# Nanobody substitutions against a Vibrio ferredoxin-type protein

The target is a 2Fe-2S ferredoxin-type domain-containing protein from Vibrio.

Target sequence: MTVELVVNNKTNMVTKGESISDKAHSIEGAEFSCLKGKCGRCLVEVINGELGHLSNSELEFLKLMGLATDGKYRLLCQGIAKSNAVVRKF

Starting nanobody (numbered sequentially, like the target): QVQLVESGGGLVQAGGSLRLSCAASGLTLSTNITGWFRQAPGKEREFVAAISWSGNTLYADSVKGRFTISRDNSKNTQYLQMNSLKPEDTAVYYCAALVFDDDDDRYGYPYWGQGTQVTVSS

Backbone model:
């Protein structure tokens, strides 16, 4: 079963429940580096949908940047494909 | 030694404009995530705007459409153009840069300037 992950108008199909980091090499529109929630390369704004719980490293990154920790901003590599989502790459 | 030096703050009437500058030394802005934060008296520091190494931008909802972040790579300087200013924009504005250090699993730490005061009178 698949869901859509739209990154900057680029549609990616991922398996429901799948970790985004496992598909990082194939996600169009996104940029990844560390895959550990540390470097910020995969930072996105969530326009619609959700990407699961925020990881501890992701929370530390968002707090260091002074960004909201309520799911509005995510490190995409720490996300889970639970349902359709639309994000905007930073 | 890394330094971020803000300038361009001041007093302005509501509806007016200011342009903030942040000159960087000891690091290159275009290879880092950089941006602007602000802190009003008695409030927590809040995100205003950021620009990525690829030039994509991110804005707080409260400033979208009024503020524009930009970067001049030849001068290693970033800017915040603030238009349609409101009294609630009154704050100390801080330039910030996140430097990711990948040679041990610790986070890079943000660098901060000392801030520049913006006061918007009604």
């Amino acid at each position: 079963m698949t869901v859509e992950l739209v990154v900057n108008n680029k549609t990616n199909m991922v398996t429901k429940g799948e970790s985004i980091s496992d598909k990082a090499h194939s996600i169009e529109g996104a940029e990844f580096s560390c895959l550990k929630g540390k470097c910020g390369r995969c930072l996105v704004e969530v326009i619609n949908g959700e990407l699961g719980h925020l990881s501890n490293s992701e929370l530390e990154f968002l707090k260091l940047m002074g960004l909201a920790t309520d799911g509005k901003y995510r490190l995409l590599c720490q996300g889970i494909a639970k349902s359709n989502a639309v994000v905007r790459k930073f | 030694q890394v330094q971020l030096v803000e300038s361009g703050g001041g007093l302005v009437q509501a509806g007016g404009s200011l342009r903030l500058s942040c000159a960087a030394s000891g690091l290159t802005l275009s290879t880092n995530i950089t941006g602007w934060f602000r802190q009003a008296p008695g409030k927590e520091r809040e995100f205003v705007a950021a620009i990525s190494w690829s030039g994509n931008t991110l804005y707080a909802d409260s400033v979208k459409g009024r503020f524009t972040i930009s970067r001049d790579n030849s001068k290693n300087t970033q800017y915040l153009q603030m238009n349609s200013l409101k009294p609630e924009d009154t704050a100390v504005y801080y330039c910030a840069a996140l430097v990711f250090d990948d040679d041990d699993d610790r986070y890079g730490y943000p660098y901060w300037g000392q801030g520049t005061q913006v006061t918007v009178s009604s």

Every structure and binding effect here is inferred by computation, not observed.

## p.Ile33Gly/p.Tyr107Gly

Q: p.Ile33Gly/p.Tyr107Gly would impair recognition of the target. True?

A: True, as predicted against the incumbent, the best design so far. Originally, Ile33 in CDR1 rests against target Gly40 and Phe90, and Tyr107 in CDR3 against target Lys38. Glycine removes both side chains, and no reliable complex emerges. Either loss could be responsible.

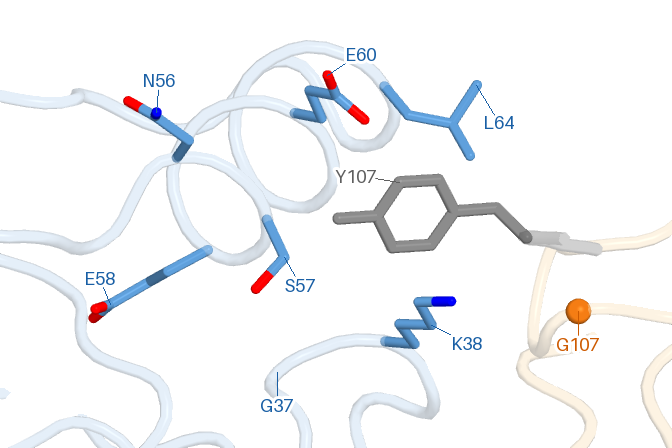
p.Tyr107Gly near target Lys38 and Glu60, with the old side chain gray, the new orange and target residues blue. The close-ups each come from a single predicted structure, whose polar contacts are dashed; the description keeps to bonds found in a majority of the models.

## p.Ser52Asn

Q: Could you tell me whether p.Ser52Asn binds more tightly or more loosely than the incumbent?

A: Neither; predicted binding is similar. In CDR2, asparagine keeps serine's contact with target Phe90 and adds a hydrogen bond to its backbone, while binder Ile33 reaches target Met65. These gains bring no clear benefit, and the starting design stays.

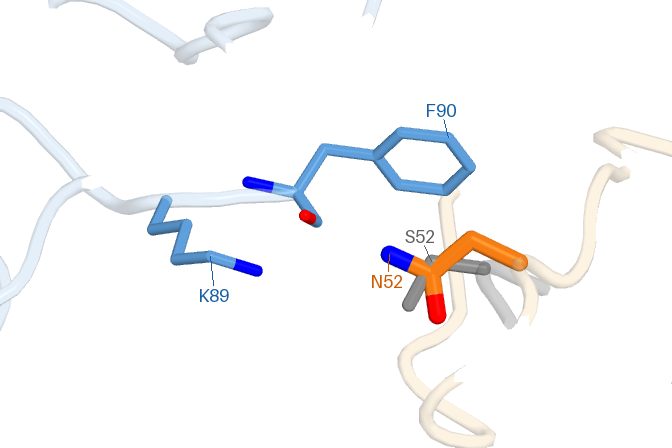
p.Ser52Asn beside target Lys89 and Phe90.

## p.Tyr107Phe/p.Gly108Asn

Q: How would binding shift with p.Tyr107Phe/p.Gly108Asn?

A: It is predicted to hold steady, so neither is kept. Phe107 still meets target Lys38, suggesting the hydroxyl is dispensable. Gly108 only grazed target Leu64, whereas Asn108 hydrogen-bonds to the target's Lys38 backbone and touches its Phe61.

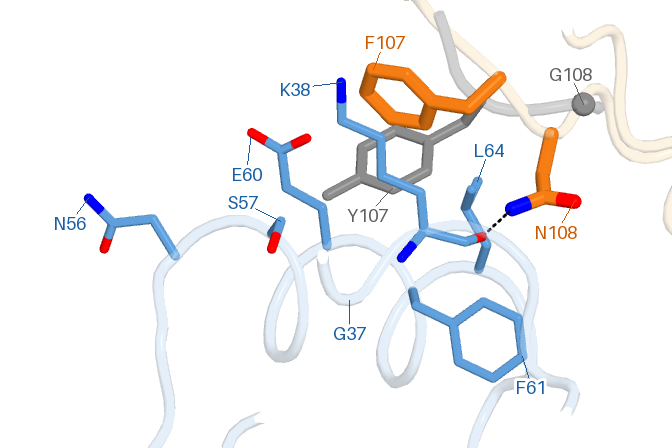
p.Tyr107Phe/p.Gly108Asn near target Lys38, Phe61 and Leu64.

## p.Ala50Leu/p.Ser52Thr/p.Gly108Val

Q: p.Ala50Leu/p.Ser52Thr/p.Gly108Val would impair recognition. True?

A: True, by prediction, and the mutant's placement is uncertain. Binder Ala50 skimmed target Phe90, Ser52 lay against it, and Gly108 brushed target Leu64. All three grow, so crowding is possible, but no single substitution can be blamed.

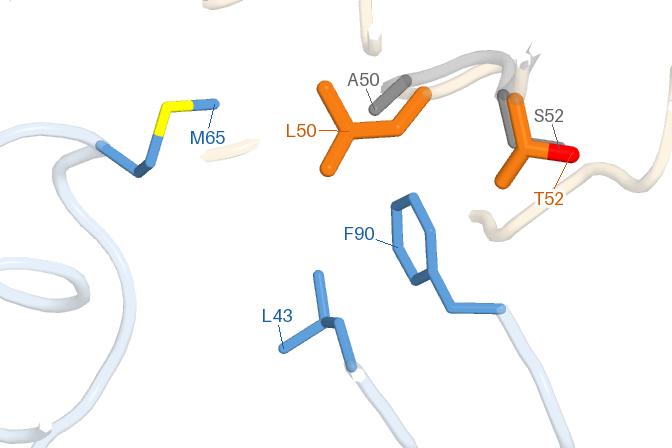
p.Ala50Leu/p.Ser52Thr near target Met65 and Phe90.

## p.Leu98Val

Q: Does p.Leu98Val bind more tightly or more loosely than the incumbent?

A: More loosely, in the model, with no dependable pose. Leu98 in CDR3 lay against target Phe61 and Met65. Valine is also hydrophobic, but shorter and branched nearer the backbone, so it probably fits this patch poorly.

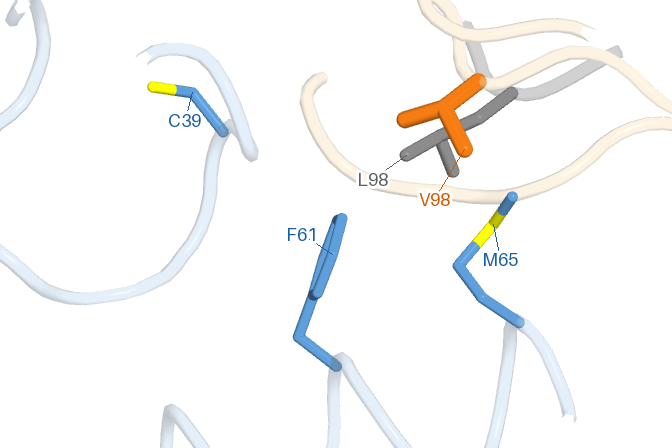
p.Leu98Val facing target Phe61 and Met65.

## p.Leu58Gly/p.Asp105Glu

Q: What would p.Leu58Gly/p.Asp105Glu do to binding?

A: It is expected to weaken, and the complex becomes doubtful. Leu58 in CDR2 bridged target Tyr73 and Phe90, while Asp105 in CDR3 had no lasting partner. Losing leucine's cover over those rings is the likelier cause, though it is not isolated.

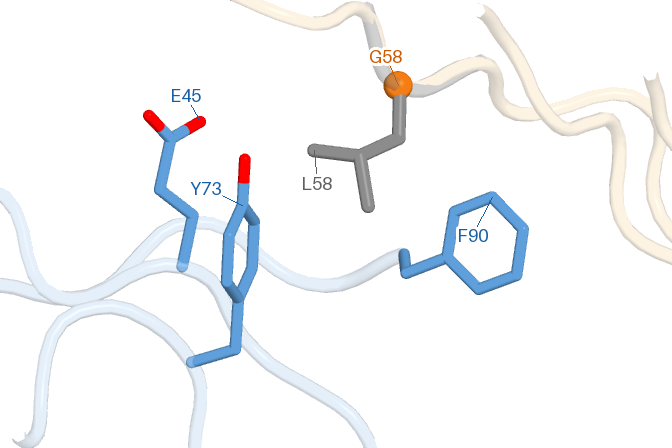
p.Leu58Gly near target Tyr73 and Phe90, with the mutant overlaid on the earlier design's pose.

## p.Ser54Glu/p.Asn56Asp/p.Tyr107Trp

Q: p.Ser54Glu/p.Asn56Asp/p.Tyr107Trp would impair recognition. True?

A: True, computationally; no convincing arrangement appears. In CDR2, Ser54 grazed target Lys89 and Asn56 touched target Phe90. Placing a charge against that ring may be costly, as may enlarging binder Tyr107 beside target Lys38.

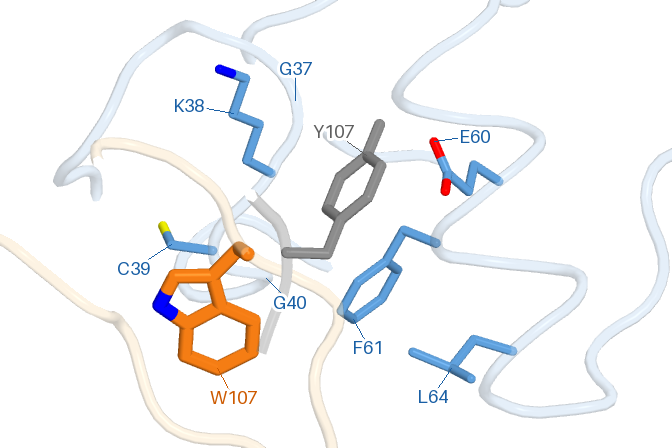
p.Tyr107Trp near target Lys38, Phe61 and Leu64.

## p.Ile51Glu/p.Thr57Gly/p.Tyr107Asp

Q: Is p.Ile51Glu/p.Thr57Gly/p.Tyr107Asp a tighter or looser binder than the incumbent?

A: Looser, by prediction, with its position unresolved. Binder Ile51 and Thr57 hardly met target Phe90, so their replacement may instead disturb CDR2 itself. Asp107 could in principle pair with target Lys38, but gives up the ring that lay against it.

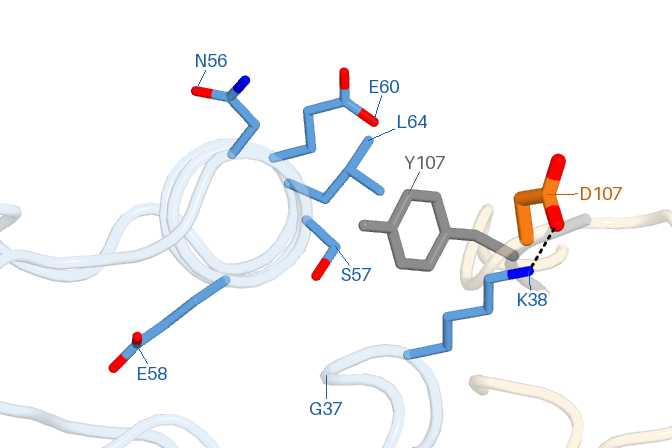
p.Tyr107Asp near target Lys38 and Glu60.

## p.Ile33Asn

Q: How would binding respond to p.Ile33Asn?

A: It is predicted to weaken, leaving no trustworthy pose. This mutant isolates binder position 33. Asparagine is near isoleucine in size but polar, suggesting that target Gly40 and Phe90 prefer a hydrophobic neighbor.

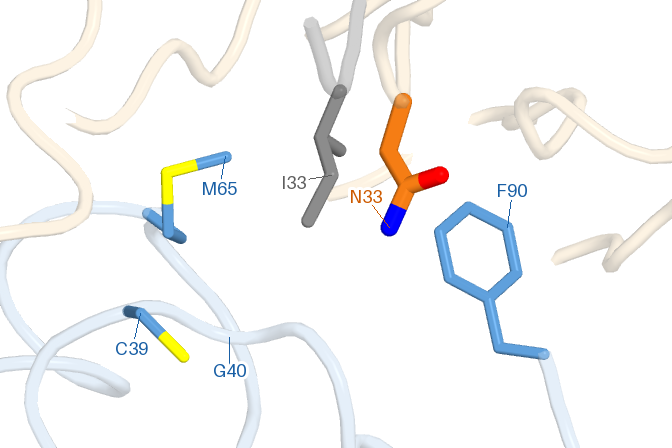
p.Ile33Asn beside target Gly40 and Phe90.

## p.Ile33Tyr/p.Asn56Asp

Q: p.Ile33Tyr/p.Asn56Asp would impair recognition. True?

A: True, in the model, which cannot place the mutant reliably. Both original residues touched target Phe90. Tyrosine may be too large for isoleucine's niche, but the added charge is an equally available explanation.

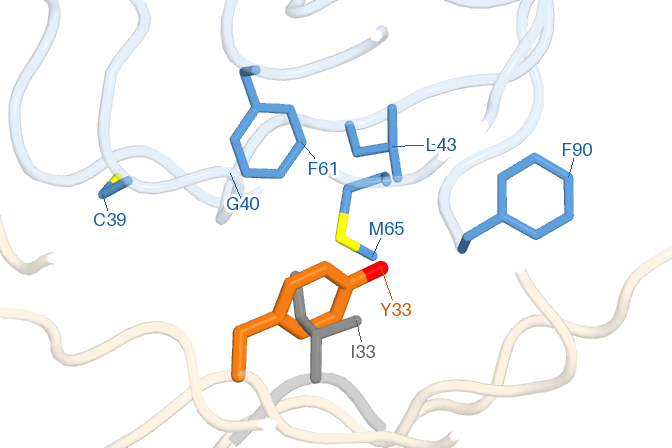
p.Ile33Tyr near target Gly40, Met65 and Phe90.

## p.Ile33Gly/p.Phe100Tyr/p.Asp105Gly

Q: Would p.Ile33Gly/p.Phe100Tyr/p.Asp105Gly bind more tightly or more loosely than the incumbent?

A: More loosely, as computed, in an uncertain orientation. Phe100 in CDR3 contacted target Cys39, and binder Asp105 had no regular partner. Removing the Ile33 side chain could suffice, so this says little about the other substitutions.

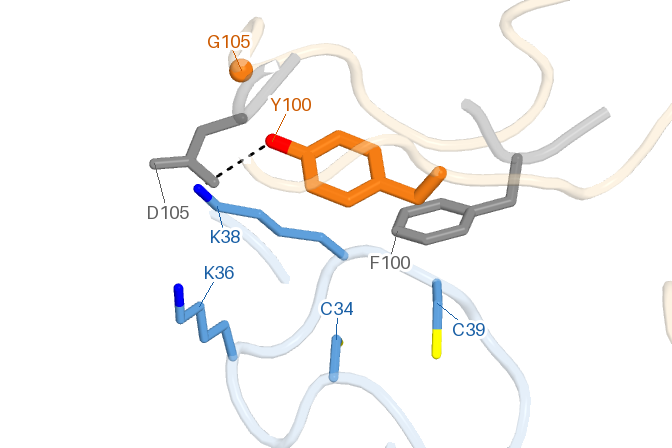
p.Phe100Tyr/p.Asp105Gly near target Cys34, Lys38 and Cys39.

## p.Asn56Phe/p.Tyr107Trp/p.Pro110Ala

Q: How would binding shift with p.Asn56Phe/p.Tyr107Trp/p.Pro110Ala?

A: It is expected to weaken, with no credible complex. Larger side chains arrive where the binder met target Phe90 and Lys38, while Pro110 in CDR3, which touched target Leu64, shrinks. Their effects cannot be separated.

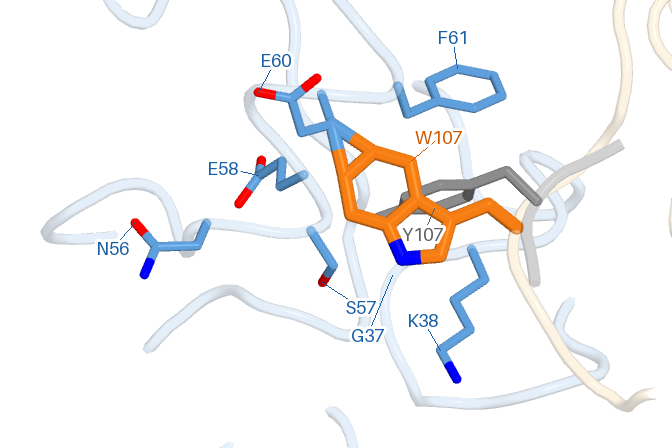
p.Tyr107Trp near target Lys38, Glu60 and Phe61.

## p.Asn56Leu/p.Leu58Ile/p.Asp105Glu

Q: p.Asn56Leu/p.Leu58Ile/p.Asp105Glu would impair recognition. True?

A: True, by prediction, and the pose is unsettled. Binder Asn56 and Leu58 both met target Phe90, with Leu58 also reaching target Tyr73. Their replacements are hydrophobic, so shape may matter, although Glu105 remains a suspect.

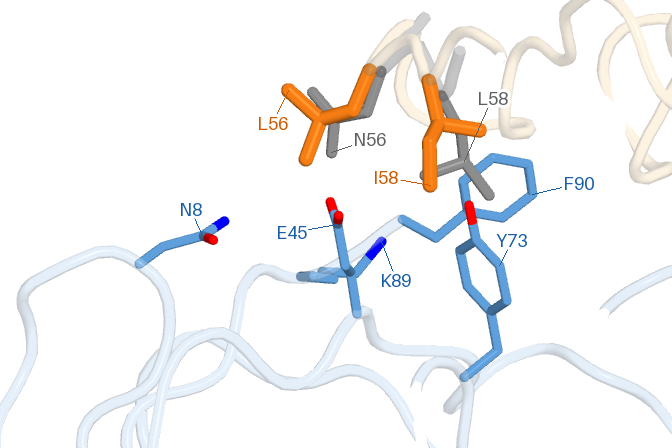
p.Asn56Leu/p.Leu58Ile near target Tyr73 and Phe90.

## p.Leu58Val/p.Tyr107Glu/p.Pro110Leu

Q: Does p.Leu58Val/p.Tyr107Glu/p.Pro110Leu tighten or loosen binding relative to the incumbent?

A: Predicted binding loosens, without a secure pose. Valine may fall short of target Tyr73 and Phe90, and glutamate removes the ring beside target Lys38. Either could mask leucine's effect beside target Leu64.

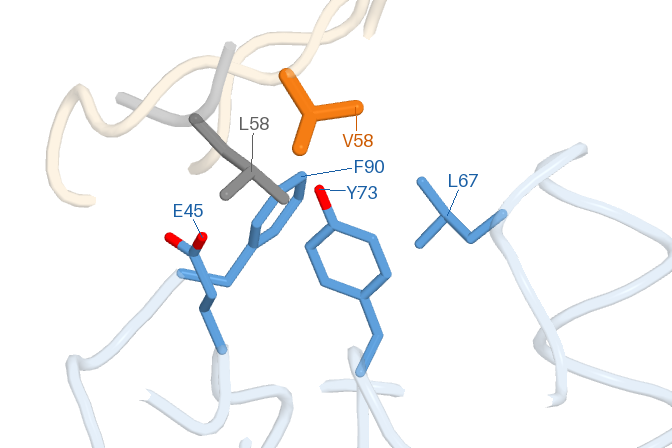
p.Leu58Val near target Tyr73 and Phe90.

## p.Phe100Leu

Q: What would p.Phe100Leu do to binding?

A: Predicted binding hardly shifts, so the starting design remains the incumbent. Leucine preserves the contact with target Cys39, suggesting a ring is not essential there. Elsewhere, binder Phe47 reaches target Met65 and binder Ser54 hydrogen-bonds to target Lys89.

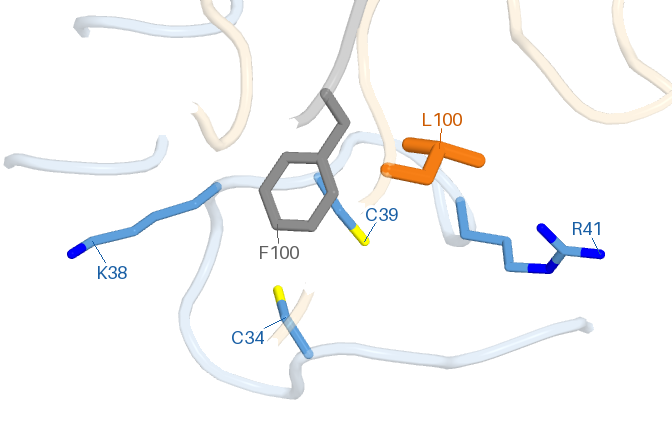
p.Phe100Leu near target Cys34, Lys38 and Cys39.

## p.Ser52Asn/p.Phe100Tyr/p.Pro110Leu

Q: p.Ser52Asn/p.Phe100Tyr/p.Pro110Leu would impair recognition. True?

A: Not true; predicted recognition improves, and this mutant becomes the incumbent. Asn52 again hydrogen-bonds to the target's Phe90 backbone. Tyr100 adds target Lys38 to the Cys39 contact, and Leu110 takes over proline's contact with target Leu64. Binder Ile33 and Leu98 also gain target Met65 and Leu64, respectively.

Asn52 alone made little difference, so the CDR3 substitutions probably contribute, separately or in combination with it.

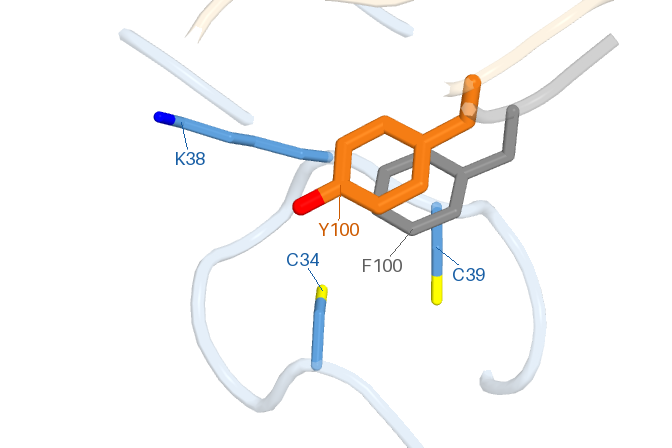
p.Phe100Tyr beside target Cys34, Lys38 and Cys39.

## p.Ala50Leu/p.Val99Ile

Q: Could you tell me whether p.Ala50Leu/p.Val99Ile binds more tightly or more loosely than the new incumbent?

A: More tightly, by prediction, and both are carried forward. Ala50 in CDR2 touched only target Phe90, whereas leucine also reaches target Met65, plausibly filling a hydrophobic gap. Binder Leu110 gains Met65 too, while Ile33 and Leu98 lose their recently added contacts.

Position 99 in CDR3 has no persistent target contact either way, but an indirect role remains possible. Leu50 appeared earlier in a weaker-predicted mutant, so its context evidently matters.

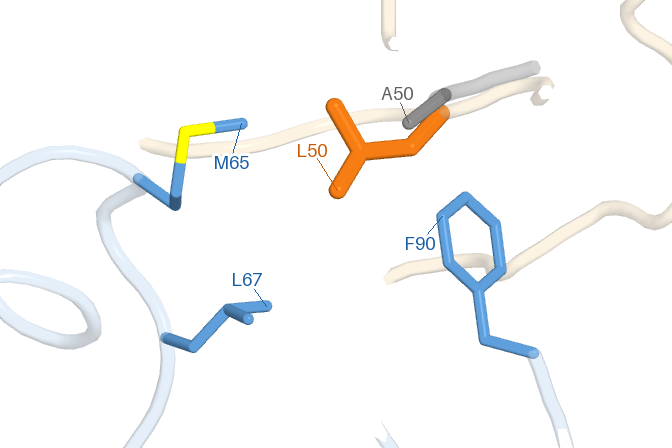
p.Ala50Leu near target Met65, Leu67 and Phe90.

## p.Thr57Ile

Q: How would binding shift with p.Thr57Ile?

A: It is predicted to weaken, so threonine stays. Either side chain at this CDR2 position merely skims target Phe90. Binder Leu98 gains target Met65 and binder Leu58 loses target Leu67, an exchange that does not clearly explain the decline.

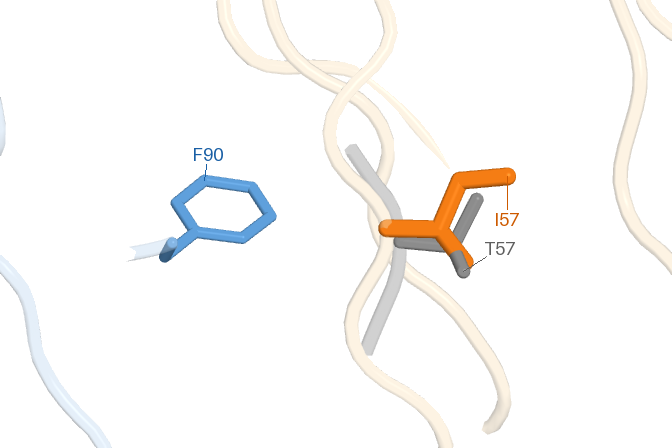
p.Thr57Ile near target Phe90.

## p.Asn32His

Q: p.Asn32His would impair recognition. True?

A: Not true; predicted recognition improves, and histidine is kept. Neither residue at this CDR1 position holds a target contact, and binder Leu58 again loses target Leu67. The contacts leave the gain unexplained, though histidine might influence the loop's shape.

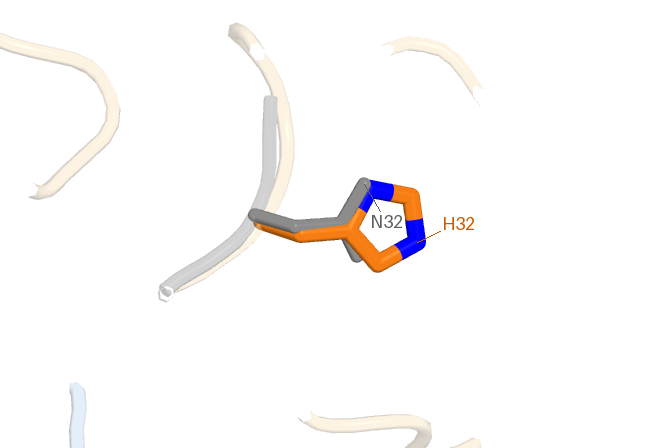
p.Asn32His, with no target residue close enough to draw.

## The final incumbent

The best design carries p.Asn32His/p.Ala50Leu/p.Ser52Asn/p.Val99Ile/p.Phe100Tyr/p.Pro110Leu. It is predicted to bind far better than the start, with a confidently modelled interface.

Final sequence: QVQLVESGGGLVQAGGSLRLSCAASGLTLSTHITGWFRQAPGKEREFVALINWSGNTLYADSVKGRFTISRDNSKNTQYLQMNSLKPEDTAVYYCAALIYDDDDDRYGYLYWGQGTQVTVSS

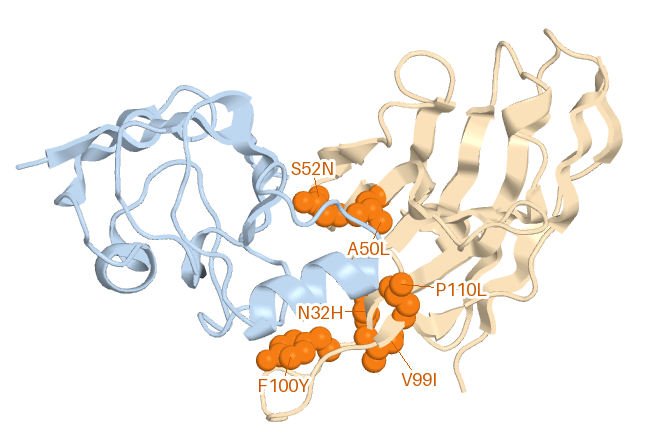
The whole final complex, with the target pale blue, the binder pale orange and side chains differing from the start as orange spheres.

## What this target wants

The predictions favor close, largely hydrophobic cover of target Phe90. Binder Ile33, Leu50 and Leu58 supply it, alongside Asn56 and the backbone hydrogen bond from Asn52. Binder Trp53 adds a hydrogen bond to target Glu31 and contact with target Arg41.

Target Phe61, Leu64 and Met65 suit leucines at binder positions 50, 98 and 110, while framework Phe37 and Phe47 cover target residues 65 to 67. Around target Lys38 and Cys39, the modelled interface uses binder Tyr100 and Tyr107, though phenylalanine appears tolerated at 107. Binder Asp105 and Asp61 form salt bridges with target Lys38 and Lys72, respectively, although binder Lys64 also brings a like charge near Lys72.

Away from the main contacts, the predictions favor His32 and Thr57, for unclear reasons. They argue most directly against polar asparagine at binder position 33, shorter valine at 98 and isoleucine at 57. Replacing binder Asn56 or Leu58, or putting glycine, tryptophan or an acid at 107, also looks risky, but that evidence comes only from combined substitutions.